# Shaping a Minibinder Interface on the Sulfurtransferase GlpE

A threonine with acidic neighbours marks this site on GlpE, a bacterial thiosulfate sulfurtransferase. A helical, 68-residue minibinder initially covers it with methionine, tyrosine and glutamate side chains. All structures and outcomes described here are computed, and none has been confirmed by experiment.

Target sequence: MAPKHGERFVELCDSVRGQIRECTVADVHAKLEQGQEILLFDVREDHEWEKGHIPQSQHLGKGIIERDIEEKVPDPEAEVYLYCGGGYRSALAAENLQKMGYRNVISMDGGFRGWKEAGYAVET

Starting binder: QYYYENGGYSEEEIEAYIERQAERMLRNSPDAREALEAGATAEEVYEYYYREYYEMYLEFGAYYLFYD

Each trial mutates the best binder so far, called the parent, and is compared with it.

## Trial 1

Ser29→Arg, Phe60→Tyr and Asp68→Leu replace a serine grazing target Glu22 and Asp27, a ring against target Glu117 and Ala118, and an aspartate hydrogen-bonded to target His5 and Gly86. The change is predicted to hurt binding. No reliable pose emerges to show why.

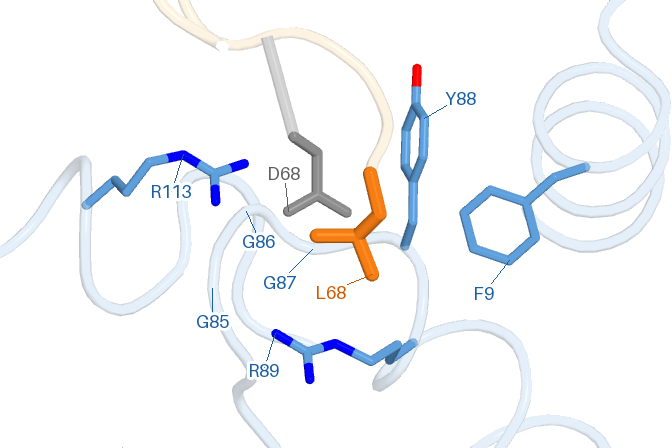
Asp68→Leu near target Gly86, Tyr88 and Arg113, with the old side chain gray, the new one orange and target residues blue. These views use one predicted model apiece and draw its polar contacts as dashes; some don't hold up in repeat predictions, and the text doesn't count them.

## Trial 2

Phe60→Glu and Tyr63→Gln remove the ring on target Glu117 and Ala118 and another that brushes target Arg113. In short, binding is expected to stay about the same. Glu60 still lies against target Glu117 despite their like charges, and Gln63 has no stable partner, suggesting that neither ring is essential here. The parent is retained.

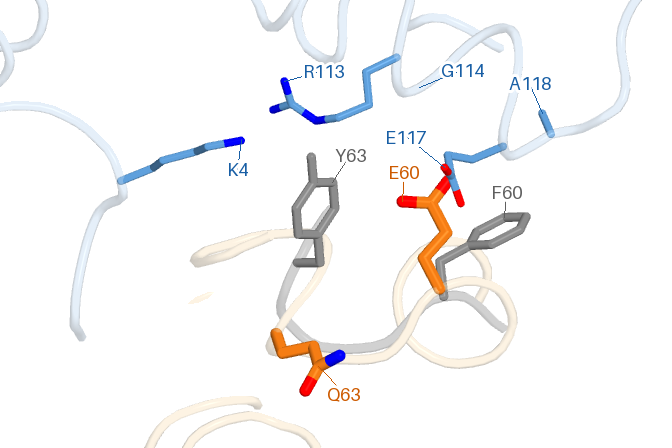
Phe60→Glu and Tyr63→Gln near target Arg113, Glu117 and Ala118.

## Trial 3

Asn28→Tyr replaces a residue hydrogen-bonded to target Glu22 and the Arg17 backbone, while Glu37→Ala and Ala42→Ser alter positions without steady contacts. These mutations disfavor modelled binding. The binder cannot be placed confidently, though crowding by tyrosine near the target backbone is plausible.

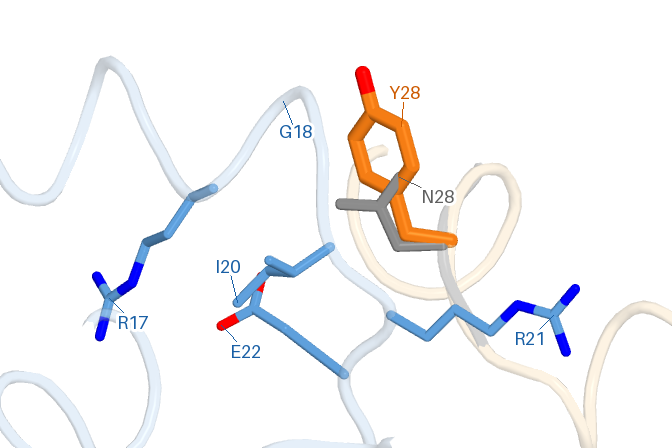
Asn28→Tyr near target Arg17, Arg21 and Glu22.

## Trial 4

Glu52→Asn, Met56→Gln and Tyr64→Phe alter, respectively, a hydrogen bond to target Thr24, a glancing contact with target Gly114 and Ala118, and packing against target Gly114 and Glu117. The change is predicted to be neutral. An uncertain pose makes this weak evidence of tolerance, and the parent stays.

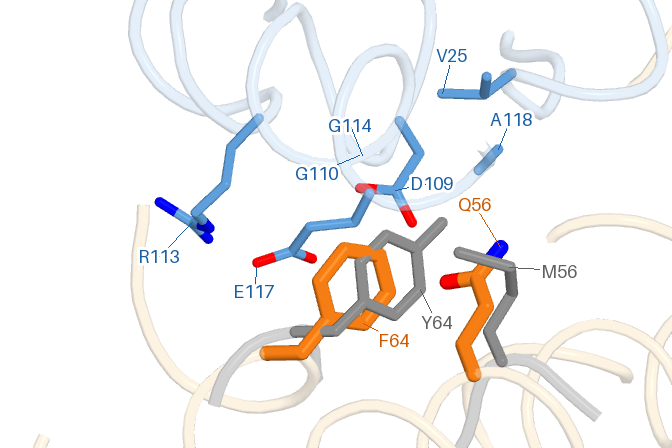
Tyr64→Phe and Met56→Gln near target Gly114, Glu117 and Ala118.

## Trial 5

Met25→Phe, Phe60→Leu and Phe66→Trp change the methionine lying across target Glu22, Cys23 and Thr24, the ring on target Glu117, and a residue with no regular partner. The prediction, in brief, is worse binding. No dependable pose results, but a rigid ring may fit poorly where flexible methionine follows the surface.

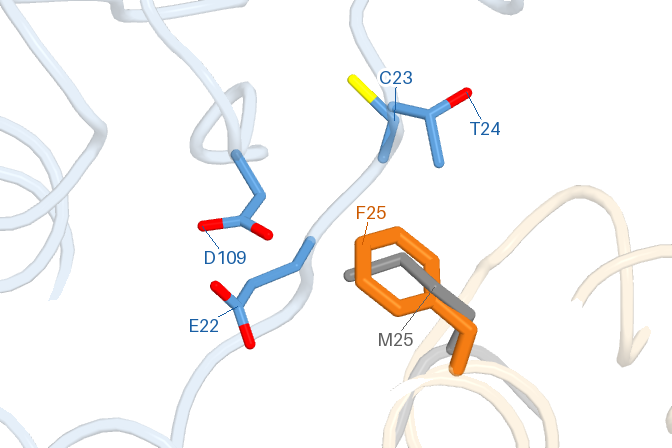
Met25→Phe near target Glu22, Cys23 and Thr24.

## Trial 6

Glu13→Gln, Ser29→Arg and Arg33→Leu affect a noncontacting glutamate, the serine near target Glu22, and an arginine close to target Arg21. Together they disfavor predicted binding, leaving the placement unresolved. Any relief of repulsion between the arginines appears outweighed, perhaps by bulk at binder position 29.

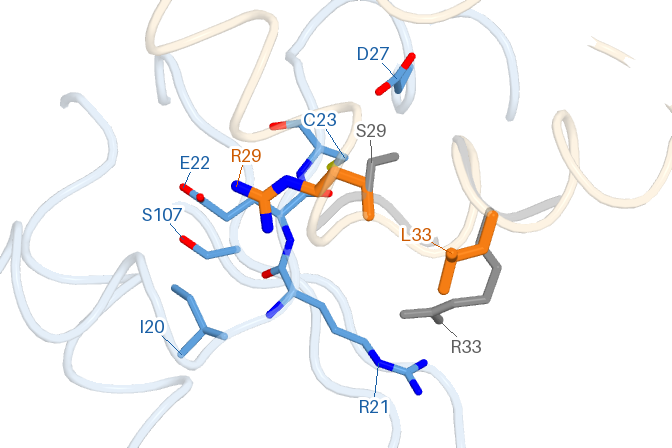
Ser29→Arg and Arg33→Leu, overlaid on the earlier design's pose, near target Arg21, Glu22 and Asp27.

## Trial 7

Ser29→Leu and Tyr63→Asn alter light contacts with target Glu22 and Arg113, while Tyr53→Met replaces a residue that covers target Thr24 and hydrogen-bonds to Asp109. The change hurts computed binding. Methionine lacks the tyrosine hydroxyl, a possible cause that the uncertain structure cannot confirm.

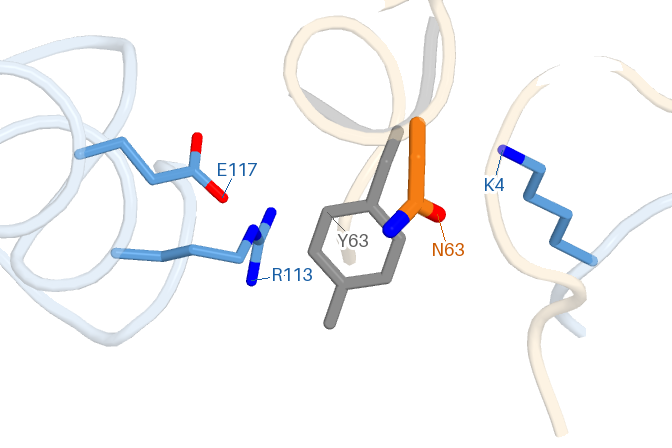
Tyr63→Asn, overlaid on the earlier design's pose, near target Lys4, Arg113 and Glu117.

## Trial 8

Arg24→Gln, Tyr53→Arg and Tyr67→Lys replace an arginine salt-bridged to target Glu22 and Asp109, the ring on target Thr24, and another against target Lys4 and His5. In short, weaker binding is expected. The new contacts are unclear, although losing both charge pairing and aromatic packing could be responsible.

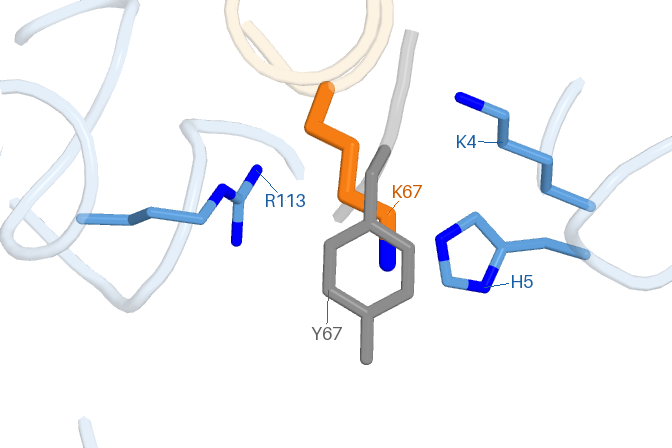
Tyr67→Lys, overlaid on the earlier design's pose, near target Lys4, His5 and Arg113.

## Trial 9

Asn28→Tyr and Ser29→Leu enlarge neighbouring residues beside target Glu22, and Met56→Arg adds charge where methionine skims target Gly114 and Ala118. These mutations disfavor modelled binding. There is no trustworthy pose, but the result fits a shortage of room at the end of the binder's first helix.

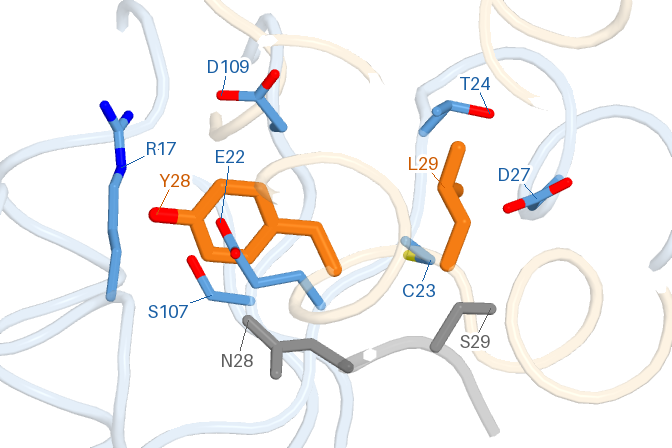
Asn28→Tyr and Ser29→Leu, overlaid on the earlier design's pose, near target Arg17, Glu22 and Asp27.

## Trial 10

Arg24→Trp, Met25→Ile and Pro30→Phe replace the arginine paired with target Glu22 and Asp109, the methionine over target Cys23, and a proline against target Arg21 and Ile106. The change is predicted to hurt binding. With charge, shape and backbone constraint all altered and no settled pose, the causes cannot be separated.

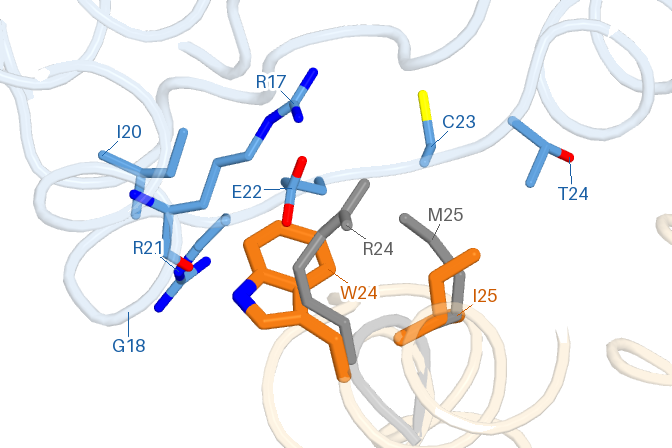
Arg24→Trp and Met25→Ile, overlaid on the earlier design's pose, near target Arg17, Glu22 and Thr24.

## Trial 11

Tyr9→Phe, Glu13→Arg and Phe66→Gln involve peripheral residues, of which only the tyrosine grazes the target, at Met1 and Lys4. The prediction amounts to no change in binding. Gln66 now rests against target Lys4, apparently to little benefit, while the others form no lasting contact. The mutations are not kept.

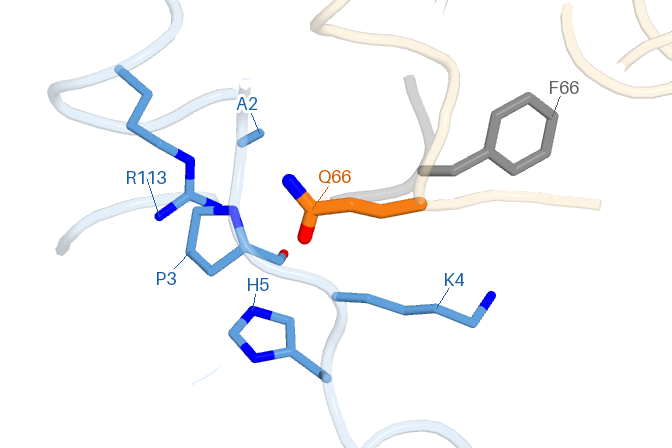
Phe66→Gln near target Pro3, Lys4 and His5.

## Trial 12

Asn28→Asp and Glu52→Phe replace hydrogen-bond partners of target Glu22 and Thr24, respectively. The pair disfavors computed binding and yields no reliable placement. Aspartate lacks the amide's hydrogen-bond donor and would bring negative charge toward target Glu22, which may explain the loss.

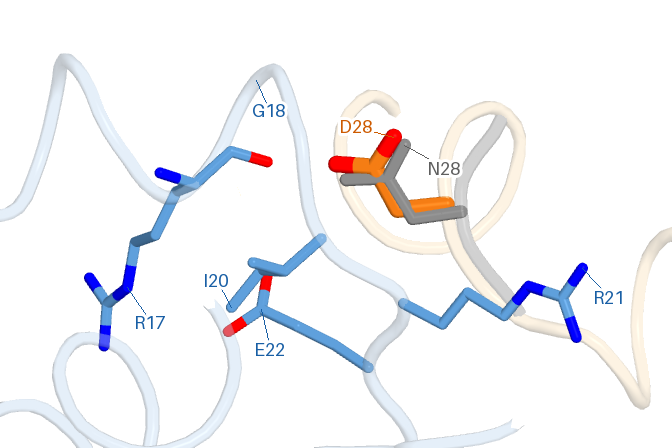
Asn28→Asp near target Arg17, Arg21 and Glu22.

## Trial 13

Ser29→His and Asp68→Trp put rings in place of the serine near target Glu22 and Asp27 and the terminal aspartate against target Gly86 and Tyr88. The change hurts predicted binding. The pose is doubtful, and either ring could be too large for its surroundings.

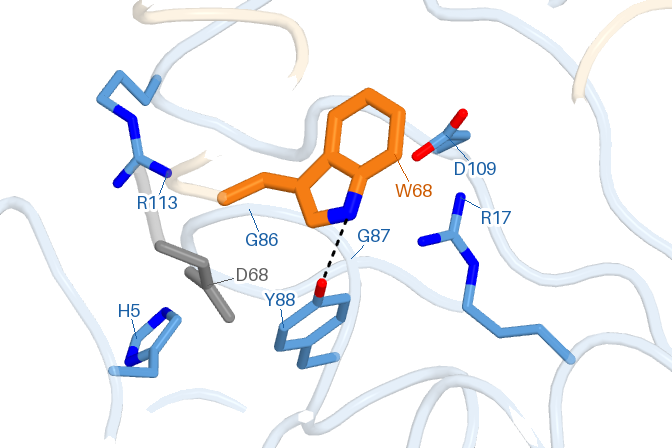
Asp68→Trp near target His5, Gly86 and Tyr88.

## Trial 14

Asn28→Gly, Glu52→Phe and Tyr63→Asn replace the amide bonded to target Arg17 and Glu22, the glutamate on target Thr24 and Ala26 near Asp27, and the ring brushing target Arg113. In short, far better binding is predicted, and this design becomes the parent.

The Gly28 backbone hydrogen-bonds to target Arg21, Phe52 covers target Thr24 and Ala26, and Asn63 has no steady partner. Binder Tyr17 and Gln21 gain hydrogen bonds to target Arg17, and Gln21 also to target Asp109, while binder Arg24 loses its salt bridges. Glycine may let the helix settle differently, and phenylalanine removes a negative charge beside target Asp27. Both Phe52 and Asn63 appear in earlier losing variants, which points toward glycine or the combination without isolating either.

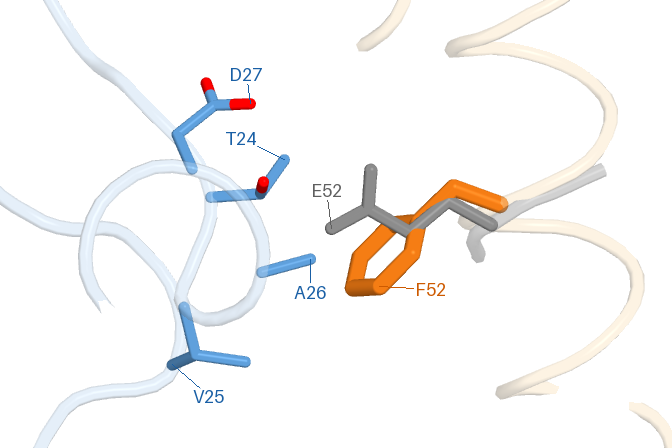
Glu52→Phe near target Thr24, Ala26 and Asp27.

## Trial 15

Ser29→Thr, Phe66→Tyr and Tyr67→Leu change a serine now hydrogen-bonded to target Glu22 and Asp27, an unengaged ring, and a ring now against target Tyr88. These mutations disfavor modelled binding. Thr29 keeps the packing on target Cys23 but neither hydrogen bond, perhaps because its extra methyl displaces the loop. Tyr66 reaches target Gly86, Leu67 disengages, and binder Tyr17 and Gln21 lose their bonds to target Arg17.

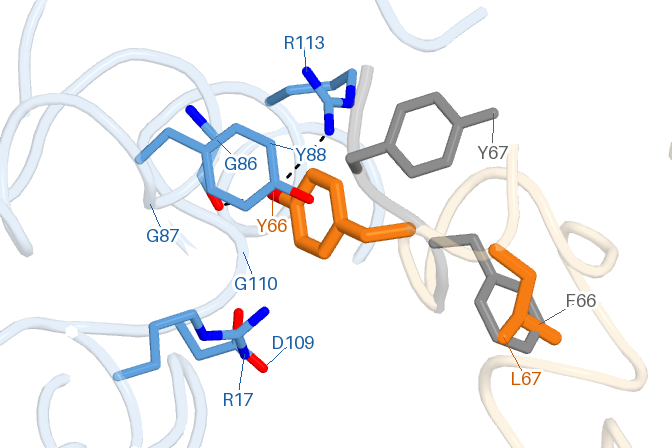
Tyr67→Leu and Phe66→Tyr near target Gly86, Tyr88 and Arg113, with the old binder overlaid on the new pose.

## Trial 16

Tyr53→Gln, Phe60→Val and Phe66→Asn remove the ring spanning target Thr24 and Asp109, the ring on target Glu117, and the unengaged one. The change is predicted to hurt binding greatly. Gln53 preserves the hydrogen bond to target Asp109 but no longer covers Thr24. Val60 still meets target Glu117, and Asn66 reaches target Ala2 and Arg113. Lost aromatic packing is a plausible cause, although binder Tyr17 also releases target Arg17.

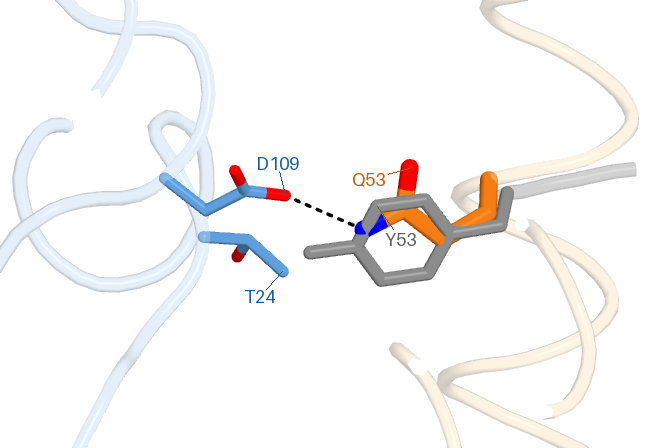
Tyr53→Gln near target Thr24 and Asp109.

## Trial 17

Tyr9→Glu, Gln21→Lys and Tyr67→Met replace a noncontacting tyrosine, the glutamine bonded to target Arg17 and Asp109, and the ring on target Tyr88. In brief, better binding is expected, and all three are carried forward.

Lys21 forms a salt bridge with target Asp109 despite the nearby positive Arg17, Met67 lies against target Arg113, and Glu9 remains free. Binder Arg24 regains its bridge to target Glu22, and binder Arg27 bonds to the target backbone at Arg17 and Ile20, though binder Tyr17 loses its hydrogen bond. Pairing both target acids with positive side chains probably contributes.

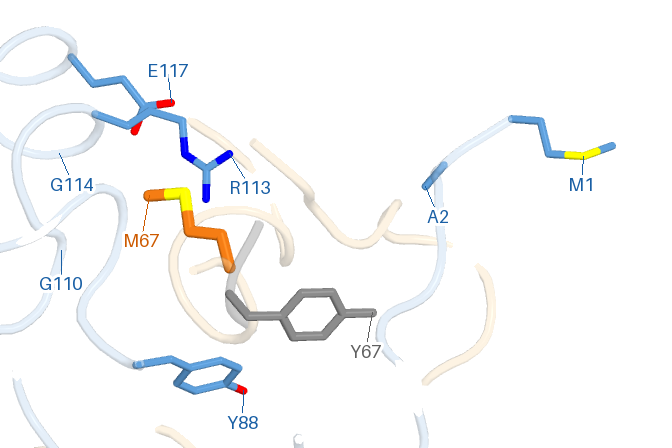
Tyr67→Met near target Tyr88 and Arg113.

## Trial 18

Asp31→Ser replaces an acid salt-bridged to target Lys31 but pressed against target Asp27, and Asp68→Gln replaces one resting on target His5 and Tyr88. The pair strongly favors predicted binding, giving a new parent. Ser31 touches target Asp27 without like-charge repulsion, while Gln68 lies against target Gly86 and Tyr88 and bonds through its backbone to target His5. Relieving repulsion may outweigh the lost salt bridge, but the terminal contacts could matter as much.

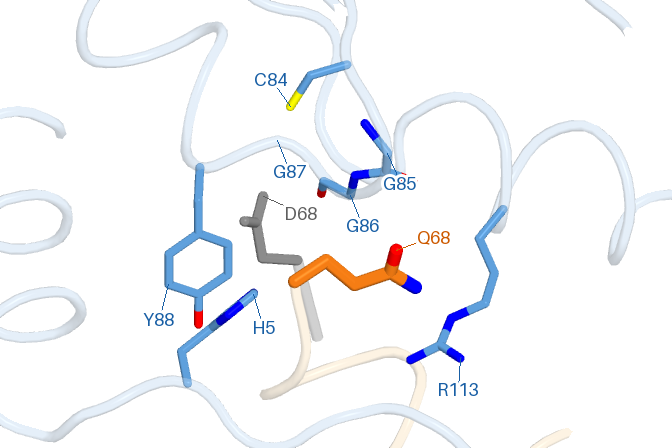
Asp68→Gln near target His5, Gly86 and Tyr88.

## Trial 19

Ser31→Ile, Phe52→Gly and Met67→Val alter the serine on target Asp27, the ring over target Thr24 and Ala26, and the methionine now on target Lys4. The change hurts computed binding, so the parent stands. Ile31 touches target Asp27 and Lys31, but Gly52 loses contact and Val67 only skims the surface. Uncovering the target threonine is a likely contributor.

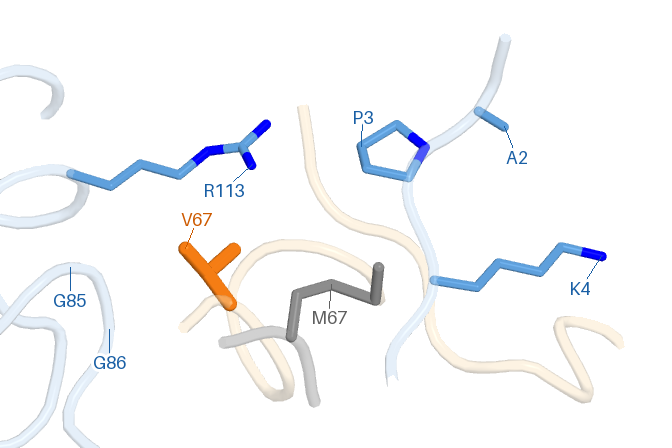
Met67→Val near target Lys4, Gly86 and Arg113.

## What the predictions favor

The best design comes from trial 18, with a confidently modelled interface and far better predicted binding than the start. It carries Tyr9→Glu, Gln21→Lys, Asn28→Gly, Asp31→Ser, Glu52→Phe, Tyr63→Asn, Tyr67→Met and Asp68→Gln.

Final binder: QYYYENGGESEEEIEAYIERKAERMLRGSPSAREALEAGATAEEVYEYYYRFYYEMYLEFGANYLFMQ

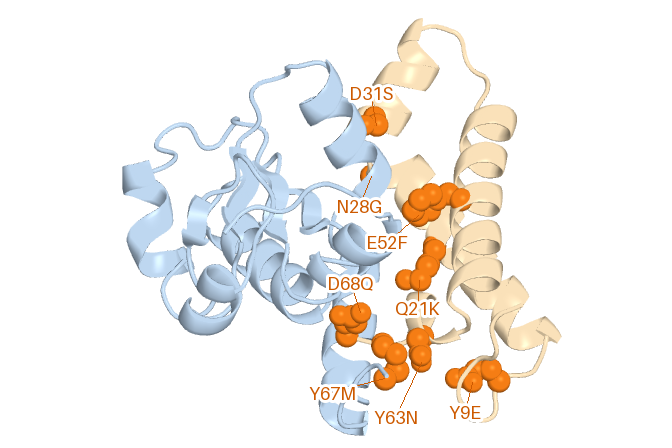
The final complex, with the target pale blue, the binder pale orange and side chains that differ from the start as orange spheres.

Because every trial combines mutations, preferences at single positions remain inferences. The predictions favor covering target Thr24 with hydrophobic and aromatic side chains, here binder Met25, Tyr49, Phe52 and Tyr53, whose tyrosines also hydrogen-bond to target Asp27 and Asp109. Beside this core, they favor positive residues at binder positions 21 and 24 to pair with target Asp109 and Glu22. Small residues suit the turn after the first helix, where binder Gly28 and Ser29 make backbone hydrogen bonds to target Arg21 and Glu22. At the tail, uncharged, flexible Met67 and Gln68 meet target Lys4, His5, Gly86 and Tyr88.

The predictions argue against bulk at binder positions 28 and 29, acids at 28 or facing target Asp27 from 31 and 52, and removal of the rings at 52 and 53.